Q: What is the target?

A: It is a DUF4258 domain-containing protein from Hyphomicrobiales, possibly just one domain of it.

Q: The binder is a nanobody, numbered sequentially rather than by an antibody scheme.

Target: MIHVTDHALVRFLERSGALDVEQLRRMISSSLERGRKAAERAGVAEFAICVDGLRYVVEDSTLVTVIADDRDRRRRRR

Starting binder: EVQLVESGGGLVQAGGSLRLSCAASGFTLSTGDVYWYRQAPGKEREWVAAIELKDQPYYADSVKGRFTISRDNSKNTVYLQMNSLKPEDTAVYYCNVEVEVTRNWIFIYWGQGTQVTVSS

Co-folded model of the target and the binder:
């Protein structure tokens, strides 16, 4: 089986024209900037923003992961 | 300034007990949901217990009946009382706090961890 890395997949989407990857990157980054400033003022290194069932986890000015917003799921699966 | 510090770990014989503490400074624990996670060598981090804003506790099946989570707001601290400890409970235990600042924004705090070792 041939394995496709995340990097290769992103390059394919970018170069095949399936997505404007740089426009998407700028839009995500801009949308998170208010949260970054609020966290900085509060002295907090990590924050999350939950939108449309997704949880955007930011650590030290870097979006490190996007996962399902699992607040209700965590409670139900306990 | 802003810190979350676990303590109370150590070496204990199987069947023994330990109480872990998670103390916050620079923010208020009573406004957040508090989670305990653990990570054994070579394994992924796993959820252990939680205490929500109304002091409602939740436990993973593997610790239910043996571990008790509690909150002392006057000390800005959460505790994990661990009884009937087993060798498989050996791990670094992490405290994690999530504070909802607005409906959609969450501040996230992690401690550095405290080692628990249960010998047979």
């Amino acid at each position: 089986m041939i394995h496709v890395t995340d990097h290769a997949l992103v390059r394919f989407l970018e170069r095949s024209g399936a997505l404007d990857v740089e426009q998407l990157r700028r839009m995500i980054s801009s949308s998170l900037e208010r949260g970054r400033k609020a966290a900085e003022r509060a002295g907090v290194a990590e924050f999350a923003i939950c939108v449309d069932g997704l949880r955007y986890v930011v650590e030290d000015s870097t979006l490190v992961t996007v996962i399902a917003d699992d607040r209700d799921r965590r409670r139900r699966r306990r | 300034e802003v810190q979350l510090v676990e303590s109370g770990g150590g070496l204990v014989q199987a069947g023994g007990s330990l109480r872990l503490s998670c103390a916050a400074s620079g923010f208020t624990l009573s406004t957040g949901d508090v989670y305990w996670y653990r990570q054994a060598p070579g394994k992924e981090r796993e959820w252990v217990a939680a205490i929500e804003l109304k002091d409602q506790p939740y436990y993973a099946d593997s610790v239910k009946g043996r571990f008790t989570i509690s909150r002392d707001n006057s000390k800005n601290t959460v505790y994990l009382q661990m009884n009937s400890l087993k060798p498989e409970d050996t791990a670094v235990y992490y405290c994690n706090v999530e504070v909802e600042v607005t409906r959609n924004w969450i501040f996230i705090y992690w401690g550095q961890g405290t080692q628990v070792t249960v010998s047979s």

Where do they meet?

A: The binder's CDR3 loop pairs backbone to backbone with the target strand running from Glu46 to Cys50. Beside it lie a nonpolar target patch around Ala38, Ala39 and Val44, and the target's Arg55, Arg71, Arg74 and Arg75. All structures and binding effects here are computed and would need confirming by experiment.

Q: Binder Asn104 pairs with the backbone of target Cys50, while Ile108 pairs with Glu46 and lies against Glu46, Phe47 and Ala48. Is a mutant with Asn104→Asp and Ile108→Tyr predicted to bind more tightly?

A: No, predicted binding is essentially unchanged, so the start remains the baseline, the design to beat. Both backbone links survive. Tyr108 adds a hydrogen bond to target Arg55, but binder Glu98 loses its salt bridge to Arg74.

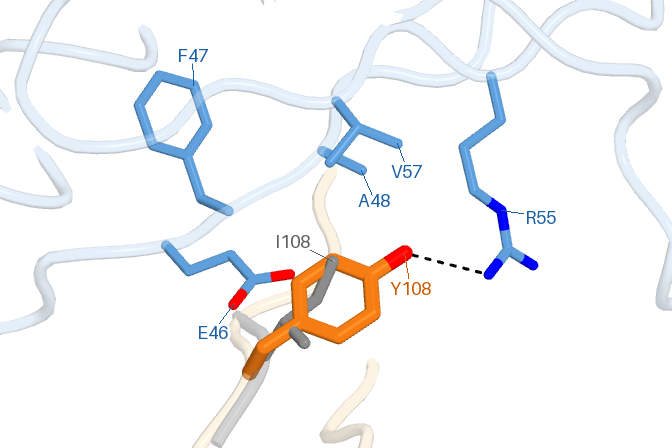
Ile108→Tyr near target Glu46, Phe47 and Arg55, with the old side chain gray, the new one orange and target residues blue. Only one of the repeated predictions is pictured each time, with dashes for its possible hydrogen bonds; the text goes by what most predictions agree on, which may be fewer bonds.

Q: Binder Phe107 rests on target Ala39, Ala42, Val44 and Phe47. True or false: Phe107→Tyr boosts predicted affinity.

A: True, and this mutant becomes the baseline. Tyrosine keeps the same partners, and binder Ile106 gains contact with Cys50. The ring still suits the nonpolar patch, though the contacts don't show why the hydroxyl helps.

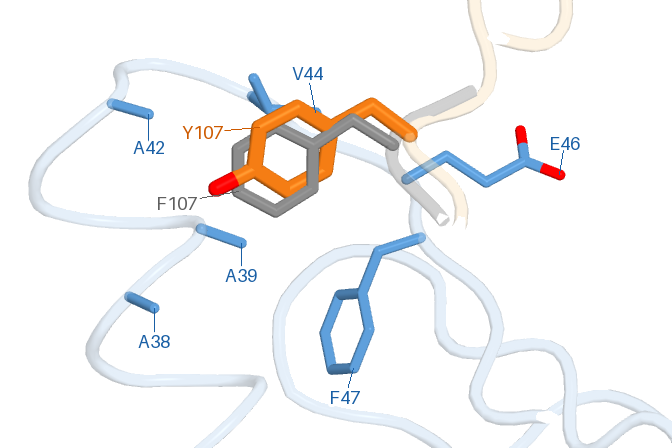
Phe107→Tyr beside target Ala39, Ala42, Val44 and Phe47.

Q: Binder Ile106 pairs with target Ala48 and touches Cys50 and Arg71, while Tyr109 leans on Val44. What would you expect from Ile106→Tyr with Tyr109→Glu?

A: Expect much weaker binding, with no reliable model of the complex. A ring might crowd the strand, or a charge might sit poorly by valine, but neither change can be singled out.

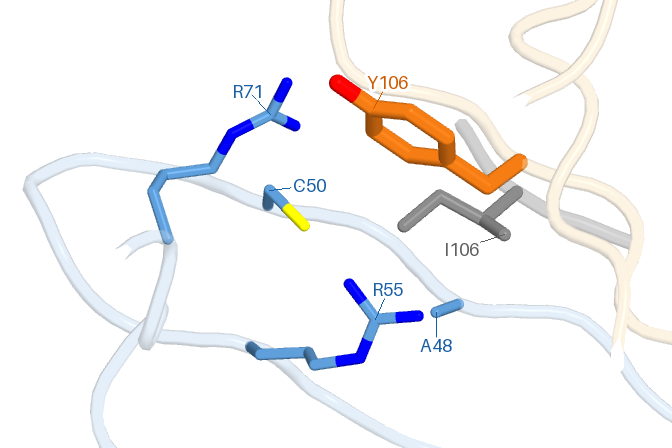
Ile106→Tyr near target Ala48, Cys50, Arg55 and Arg71.

Q: Binder Ile108 now lies against target Glu46 and Phe47. Tell me plainly whether Ile108→Tyr alone helps or harms.

A: It harms predicted binding. Tyrosine keeps the backbone link, reaches Ala48 and again hydrogen-bonds to Arg55, so lost contacts aren't the explanation. Perhaps the ring fits less comfortably than compact isoleucine.

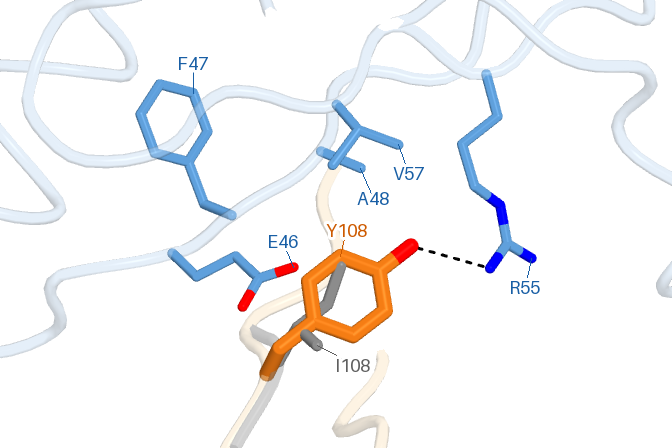
Ile108→Tyr beside target Glu46, Phe47, Ala48 and Arg55.

Q: For that same isoleucine against target Glu46 and Phe47, classify the effect of Ile108→Phe on binding.

A: Sharply decreased, in the prediction, and no dependable pose emerges. Both rings seem ill suited here, and phenylalanine lacks the hydroxyl that may partly compensate in tyrosine.

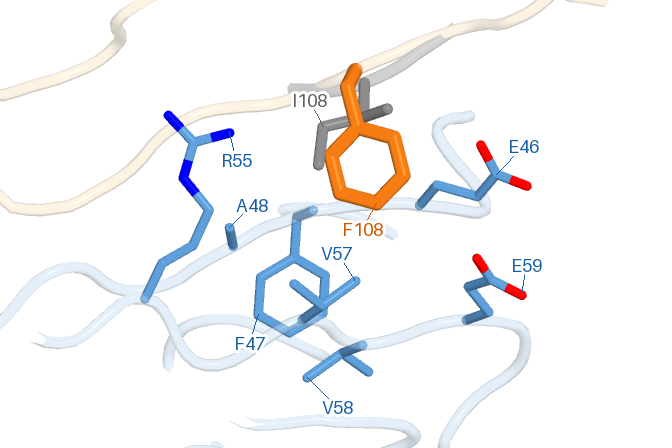
Ile108→Phe near target Glu46, Phe47, Arg55 and Val57.

Q: Binder Trp105 covers target Gly35, Ala38 and Ile49. What is your best estimate for Trp105→Leu?

A: It strengthens binding, by this estimate, and is carried forward. Leucine touches Phe47 instead, binder Tyr107 hydrogen-bonds to the backbone of target Ala38, and binder Arg103 no longer sits close to the like-charged target Arg75. Tryptophan may be too bulky for the loop to settle well.

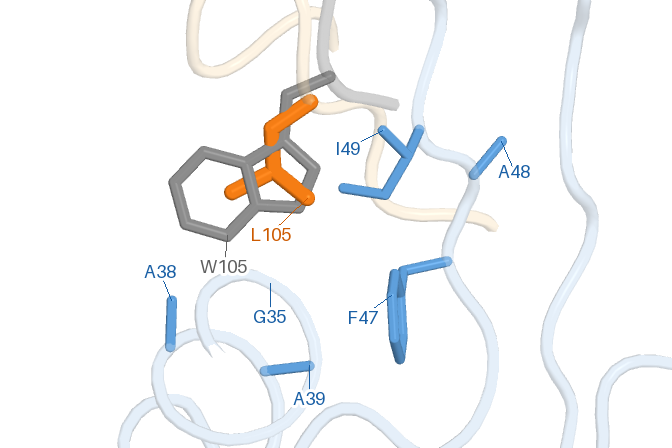
Trp105→Leu among target Gly35, Ala38, Phe47 and Ile49.

Q: Binder Ile106 pairs with target Ala48 and contacts Cys50 and Arg71. Does Ile106→Leu bind more tightly in the model?

A: No, modelled binding is about the same, so isoleucine stays. Leucine keeps those contacts and also nestles against Ala48, suggesting that either side chain fills this space adequately.

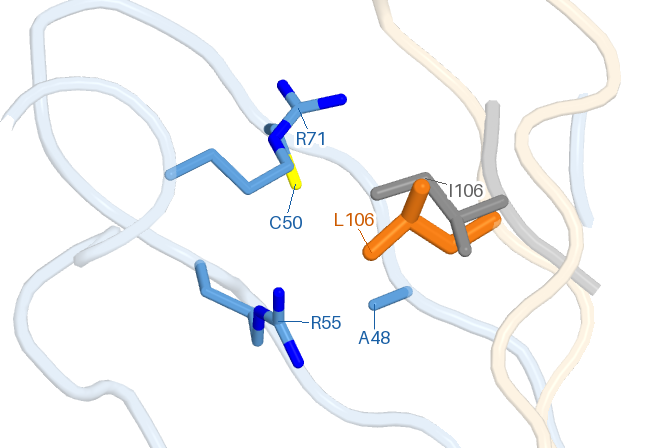
Ile106→Leu beside target Ala48, Cys50 and Arg71.

Q: Binder Tyr59, in CDR2, makes no lasting contact with the target. True or false: Tyr59→Gln raises affinity.

A: False; predicted affinity stays level. Glutamine doesn't engage the target either, so there is presumably little to gain or lose.

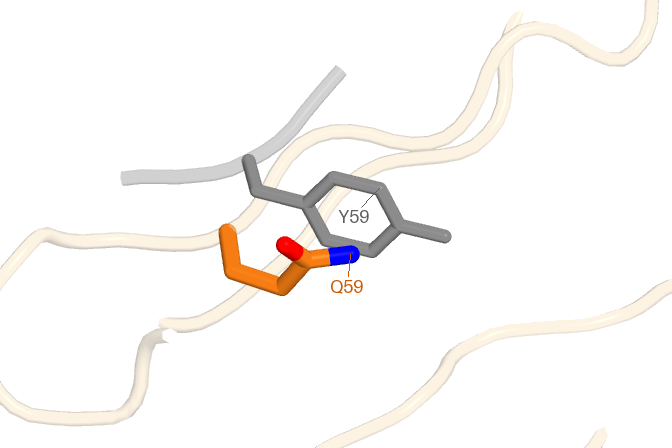
Tyr59→Gln, with no target residue near enough to draw.

Q: Binder Asn104 hydrogen-bonds to the backbone of target Cys50 through both its backbone and its side chain. What would you expect from Asn104→His?

A: Expect roughly unchanged binding, and asparagine stays. Histidine preserves the backbone pairing and touches target Val51, which may offset the lost side-chain bond.

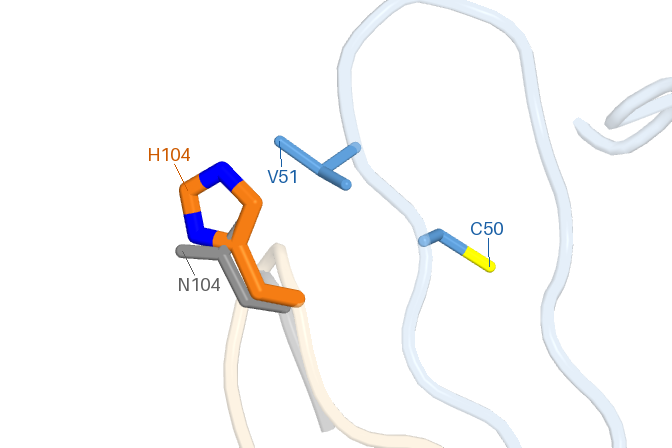
Asn104→His beside target Cys50 and Val51.

Q: Binder Tyr109 leans on target Val44. Does Tyr109→Gln help or harm?

A: Neither, really, as predicted. Glutamine only grazes Val44, which suggests that the ring's contact contributes little.

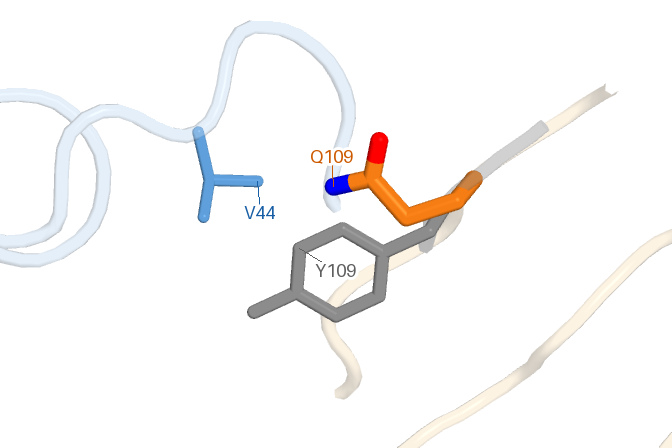
Tyr109→Gln beside target Val44.

Q: In this baseline, binder Glu52 in CDR2 forms a salt bridge with target Arg78. How do you classify Glu52→Leu?

A: Predicted binding is unchanged. Leucine rests against target Arg75, while binder Tyr35 and Tyr58 pick up Arg74 and Arg77. Packing along the arginine side chains may make up for the missing charge pair.

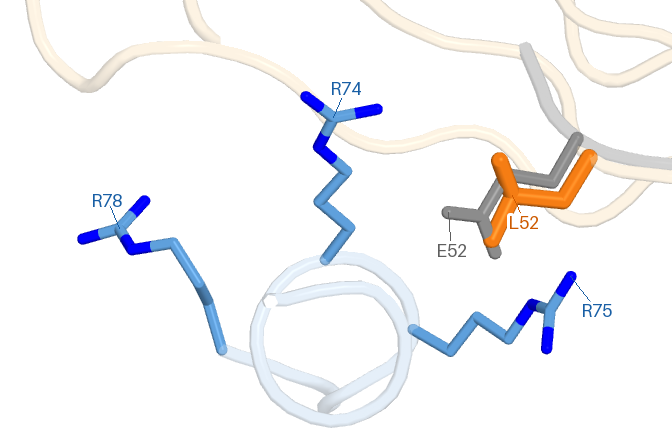
Glu52→Leu near target Arg74, Arg75 and Arg78.

Q: Binder Leu105 touches target Phe47. Does Leu105→His strengthen, weaken or preserve binding?

A: It weakens it, by this estimate. Histidine meets Ile49 instead, and binder Asn104 and Ile106 each give up an interaction with Cys50. A polar ring is probably a poor match for this nonpolar spot.

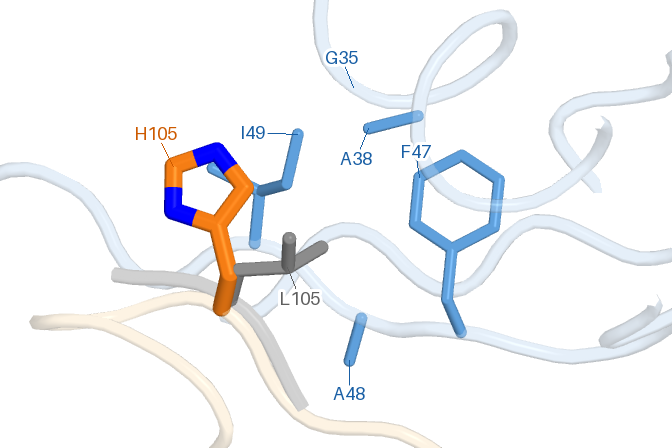
Leu105→His among target Ala38, Phe47 and Ile49.

Q: Binder Arg103 only brushes target Cys50 and Arg71, and Leu105 still contacts Phe47. Does a mutant with Arg103→Lys and Leu105→Phe bind more tightly?

A: Yes, it is predicted to, and it becomes the baseline. Lys103 has no consistent partner, while Phe105 spans target Gly35, Ala38, Phe47 and Ile49. Binder Asn104 gains a hydrogen bond to Arg71 and Glu52 a salt bridge to Arg75, though Tyr107 loses its bond to Ala38. A mid-sized nonpolar ring plausibly fills the patch well, but the credit can't be divided between the changes.

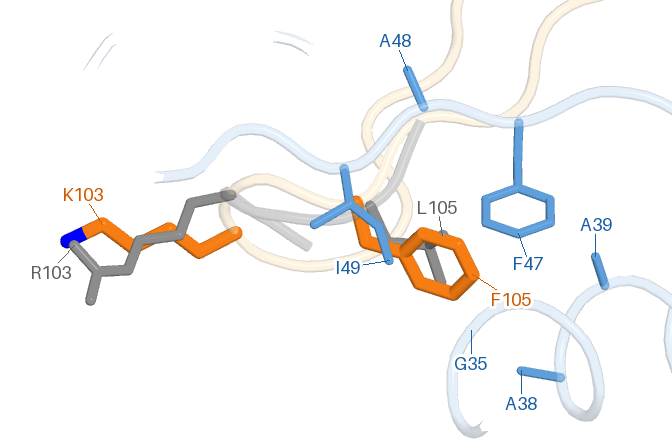
Leu105→Phe and Arg103→Lys, shown with target Gly35, Ala38, Phe47 and Ile49.

Q: Binder Glu98 forms salt bridges with target Arg55 and Arg74. True or false: Glu98→Lys boosts affinity.

A: False; computed affinity goes down. Lysine scarcely reaches Arg55, both bridges vanish, and binder Glu52 loses hold of Arg75. Removing the negative charge that pairs with these arginines is the likely cause.

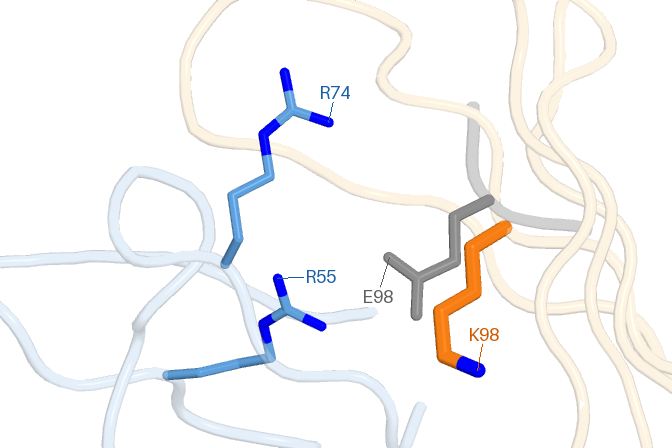
Glu98→Lys near target Arg55 and Arg74.

Q: Binder Asn104 now pairs with and lies against target Cys50, and hydrogen-bonds to Arg71. What would you expect from Asn104→Leu?

A: Expect weaker binding, likely. The backbone pairing persists, but leucine makes neither side-chain contact. Since histidine, and aspartate in a double mutant, are tolerated in earlier baselines, this position seems to prefer polar residues.

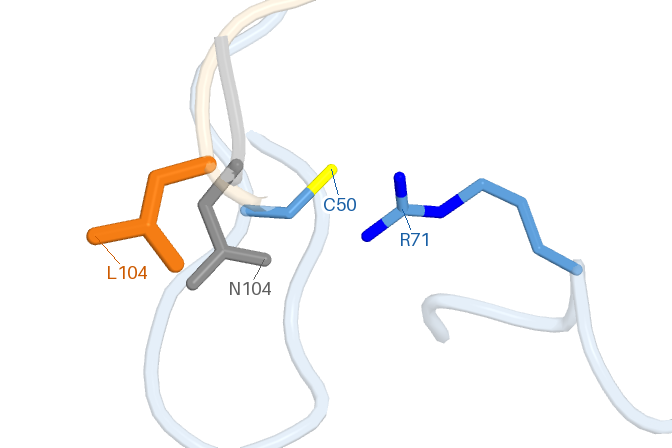
Asn104→Leu near target Cys50 and Arg71.

Q: Binder Tyr58 makes only glancing contact with target Arg75. Does Tyr58→Gln help or harm?

A: Neither, according to the prediction. Glutamine's contact is just as faint, so this position appears peripheral.

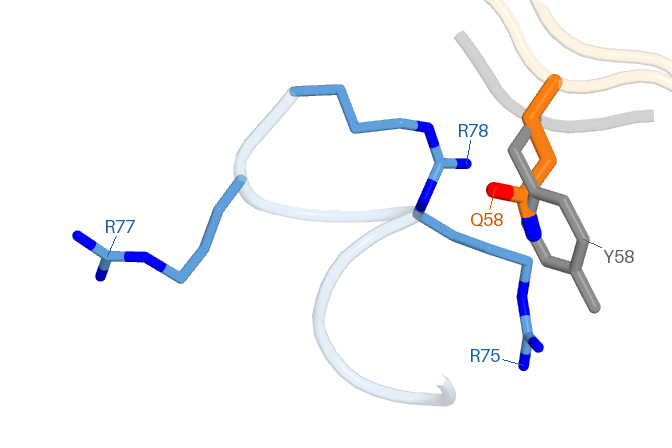
Tyr58→Gln near target Arg75, Arg77 and Arg78.

Q: Returning to binder Glu98 and its bridges to target Arg55 and Arg74, classify Glu98→Ser.

A: Predicted binding is greatly decreased, and the binder can't be placed with confidence. Short, neutral serine can form neither bridge, which again points to a need for negative charge. The contacts don't explain why it fares worse than lysine.

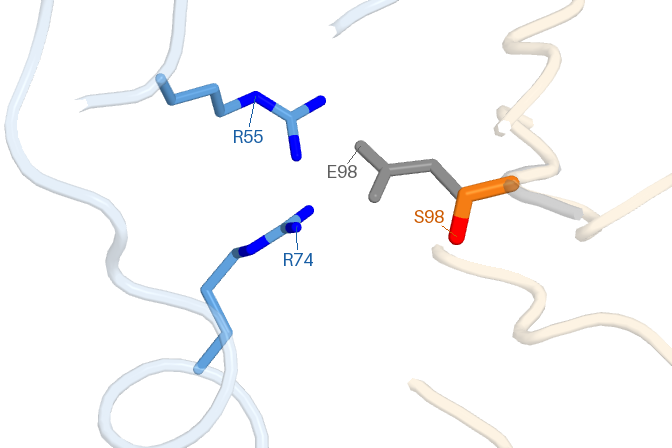
Glu98→Ser laid onto the earlier design's pose, near target Arg55 and Arg74.

Q: Binder Glu52 now lies along target Arg75 and forms a salt bridge with it. What is your estimate for Glu52→Leu in this baseline?

A: It preserves binding, by this estimate, and glutamate stays. Leucine keeps the packing on Arg75, while binder Tyr35 reaches Arg74 and Tyr107 regains its bond to Ala38. The charge here again looks dispensable.

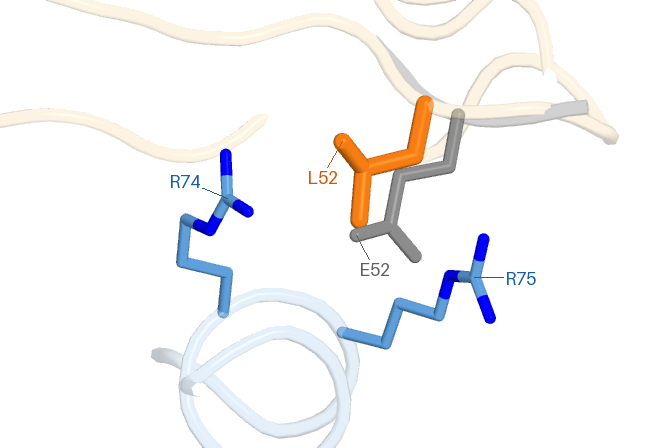
Glu52→Leu beside target Arg74 and Arg75.

Q: Binder Ile108 pairs with target Glu46 and lies against Glu46, Phe47 and Ala48. Does Ile108→Asp bind more tightly?

A: No; predicted binding is far weaker, with no trustworthy pose. Aspartate probably sacrifices nonpolar packing and brings a negative charge close to Glu46.

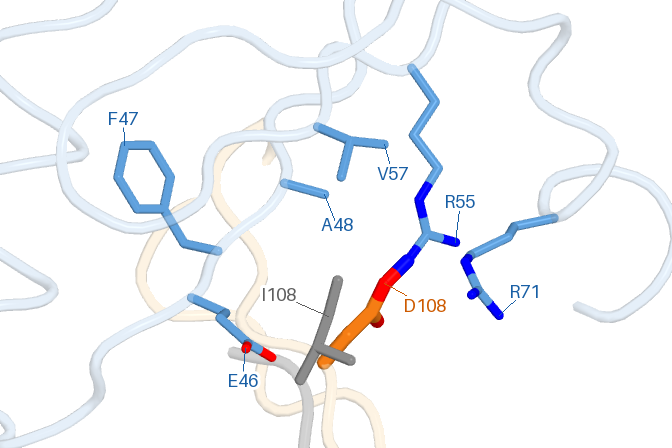
Ile108→Asp near target Glu46, Phe47, Ala48 and Arg55.

Q: Which design comes out best overall?

A: The one that differs from the start by Arg103→Lys, Trp105→Phe and Phe107→Tyr. It is predicted to bind far better than the start, with moderate confidence in the modelled interface.

Best design: EVQLVESGGGLVQAGGSLRLSCAASGFTLSTGDVYWYRQAPGKEREWVAAIELKDQPYYADSVKGRFTISRDNSKNTVYLQMNSLKPEDTAVYYCNVEVEVTKNFIYIYWGQGTQVTVSS

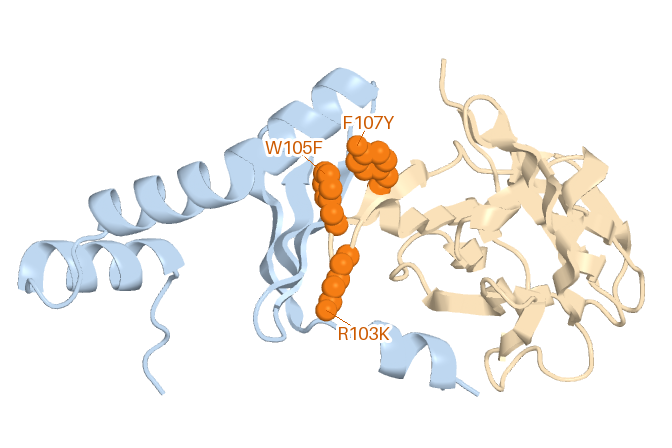
The whole complex, with the target pale blue, the binder pale orange and side chains that differ from the start as orange spheres.

Q: What does this target want from a binder?

A: The predictions favor a CDR3 whose residues 104, 106 and 108 pair with the backbone of target Cys50, Ala48 and Glu46. Along that stretch they favor a polar residue at 104, isoleucine or leucine at 106, and isoleucine at 108. Over the target's nonpolar patch they favor tyrosine at 107, and leucine or phenylalanine at 105, the latter seen only alongside Lys103.

They also favor keeping binder Glu98 opposite target Arg55 and Arg74. Binder Glu100 bridges to Arg71, but no mutant tests it. Binder positions 52, 58, 59 and 109 each tolerate a neutral replacement. The things to avoid are rings or aspartate at 108, tryptophan or histidine at 105, leucine at 104, Tyr106 combined with Glu109, and losing the negative charge at 98.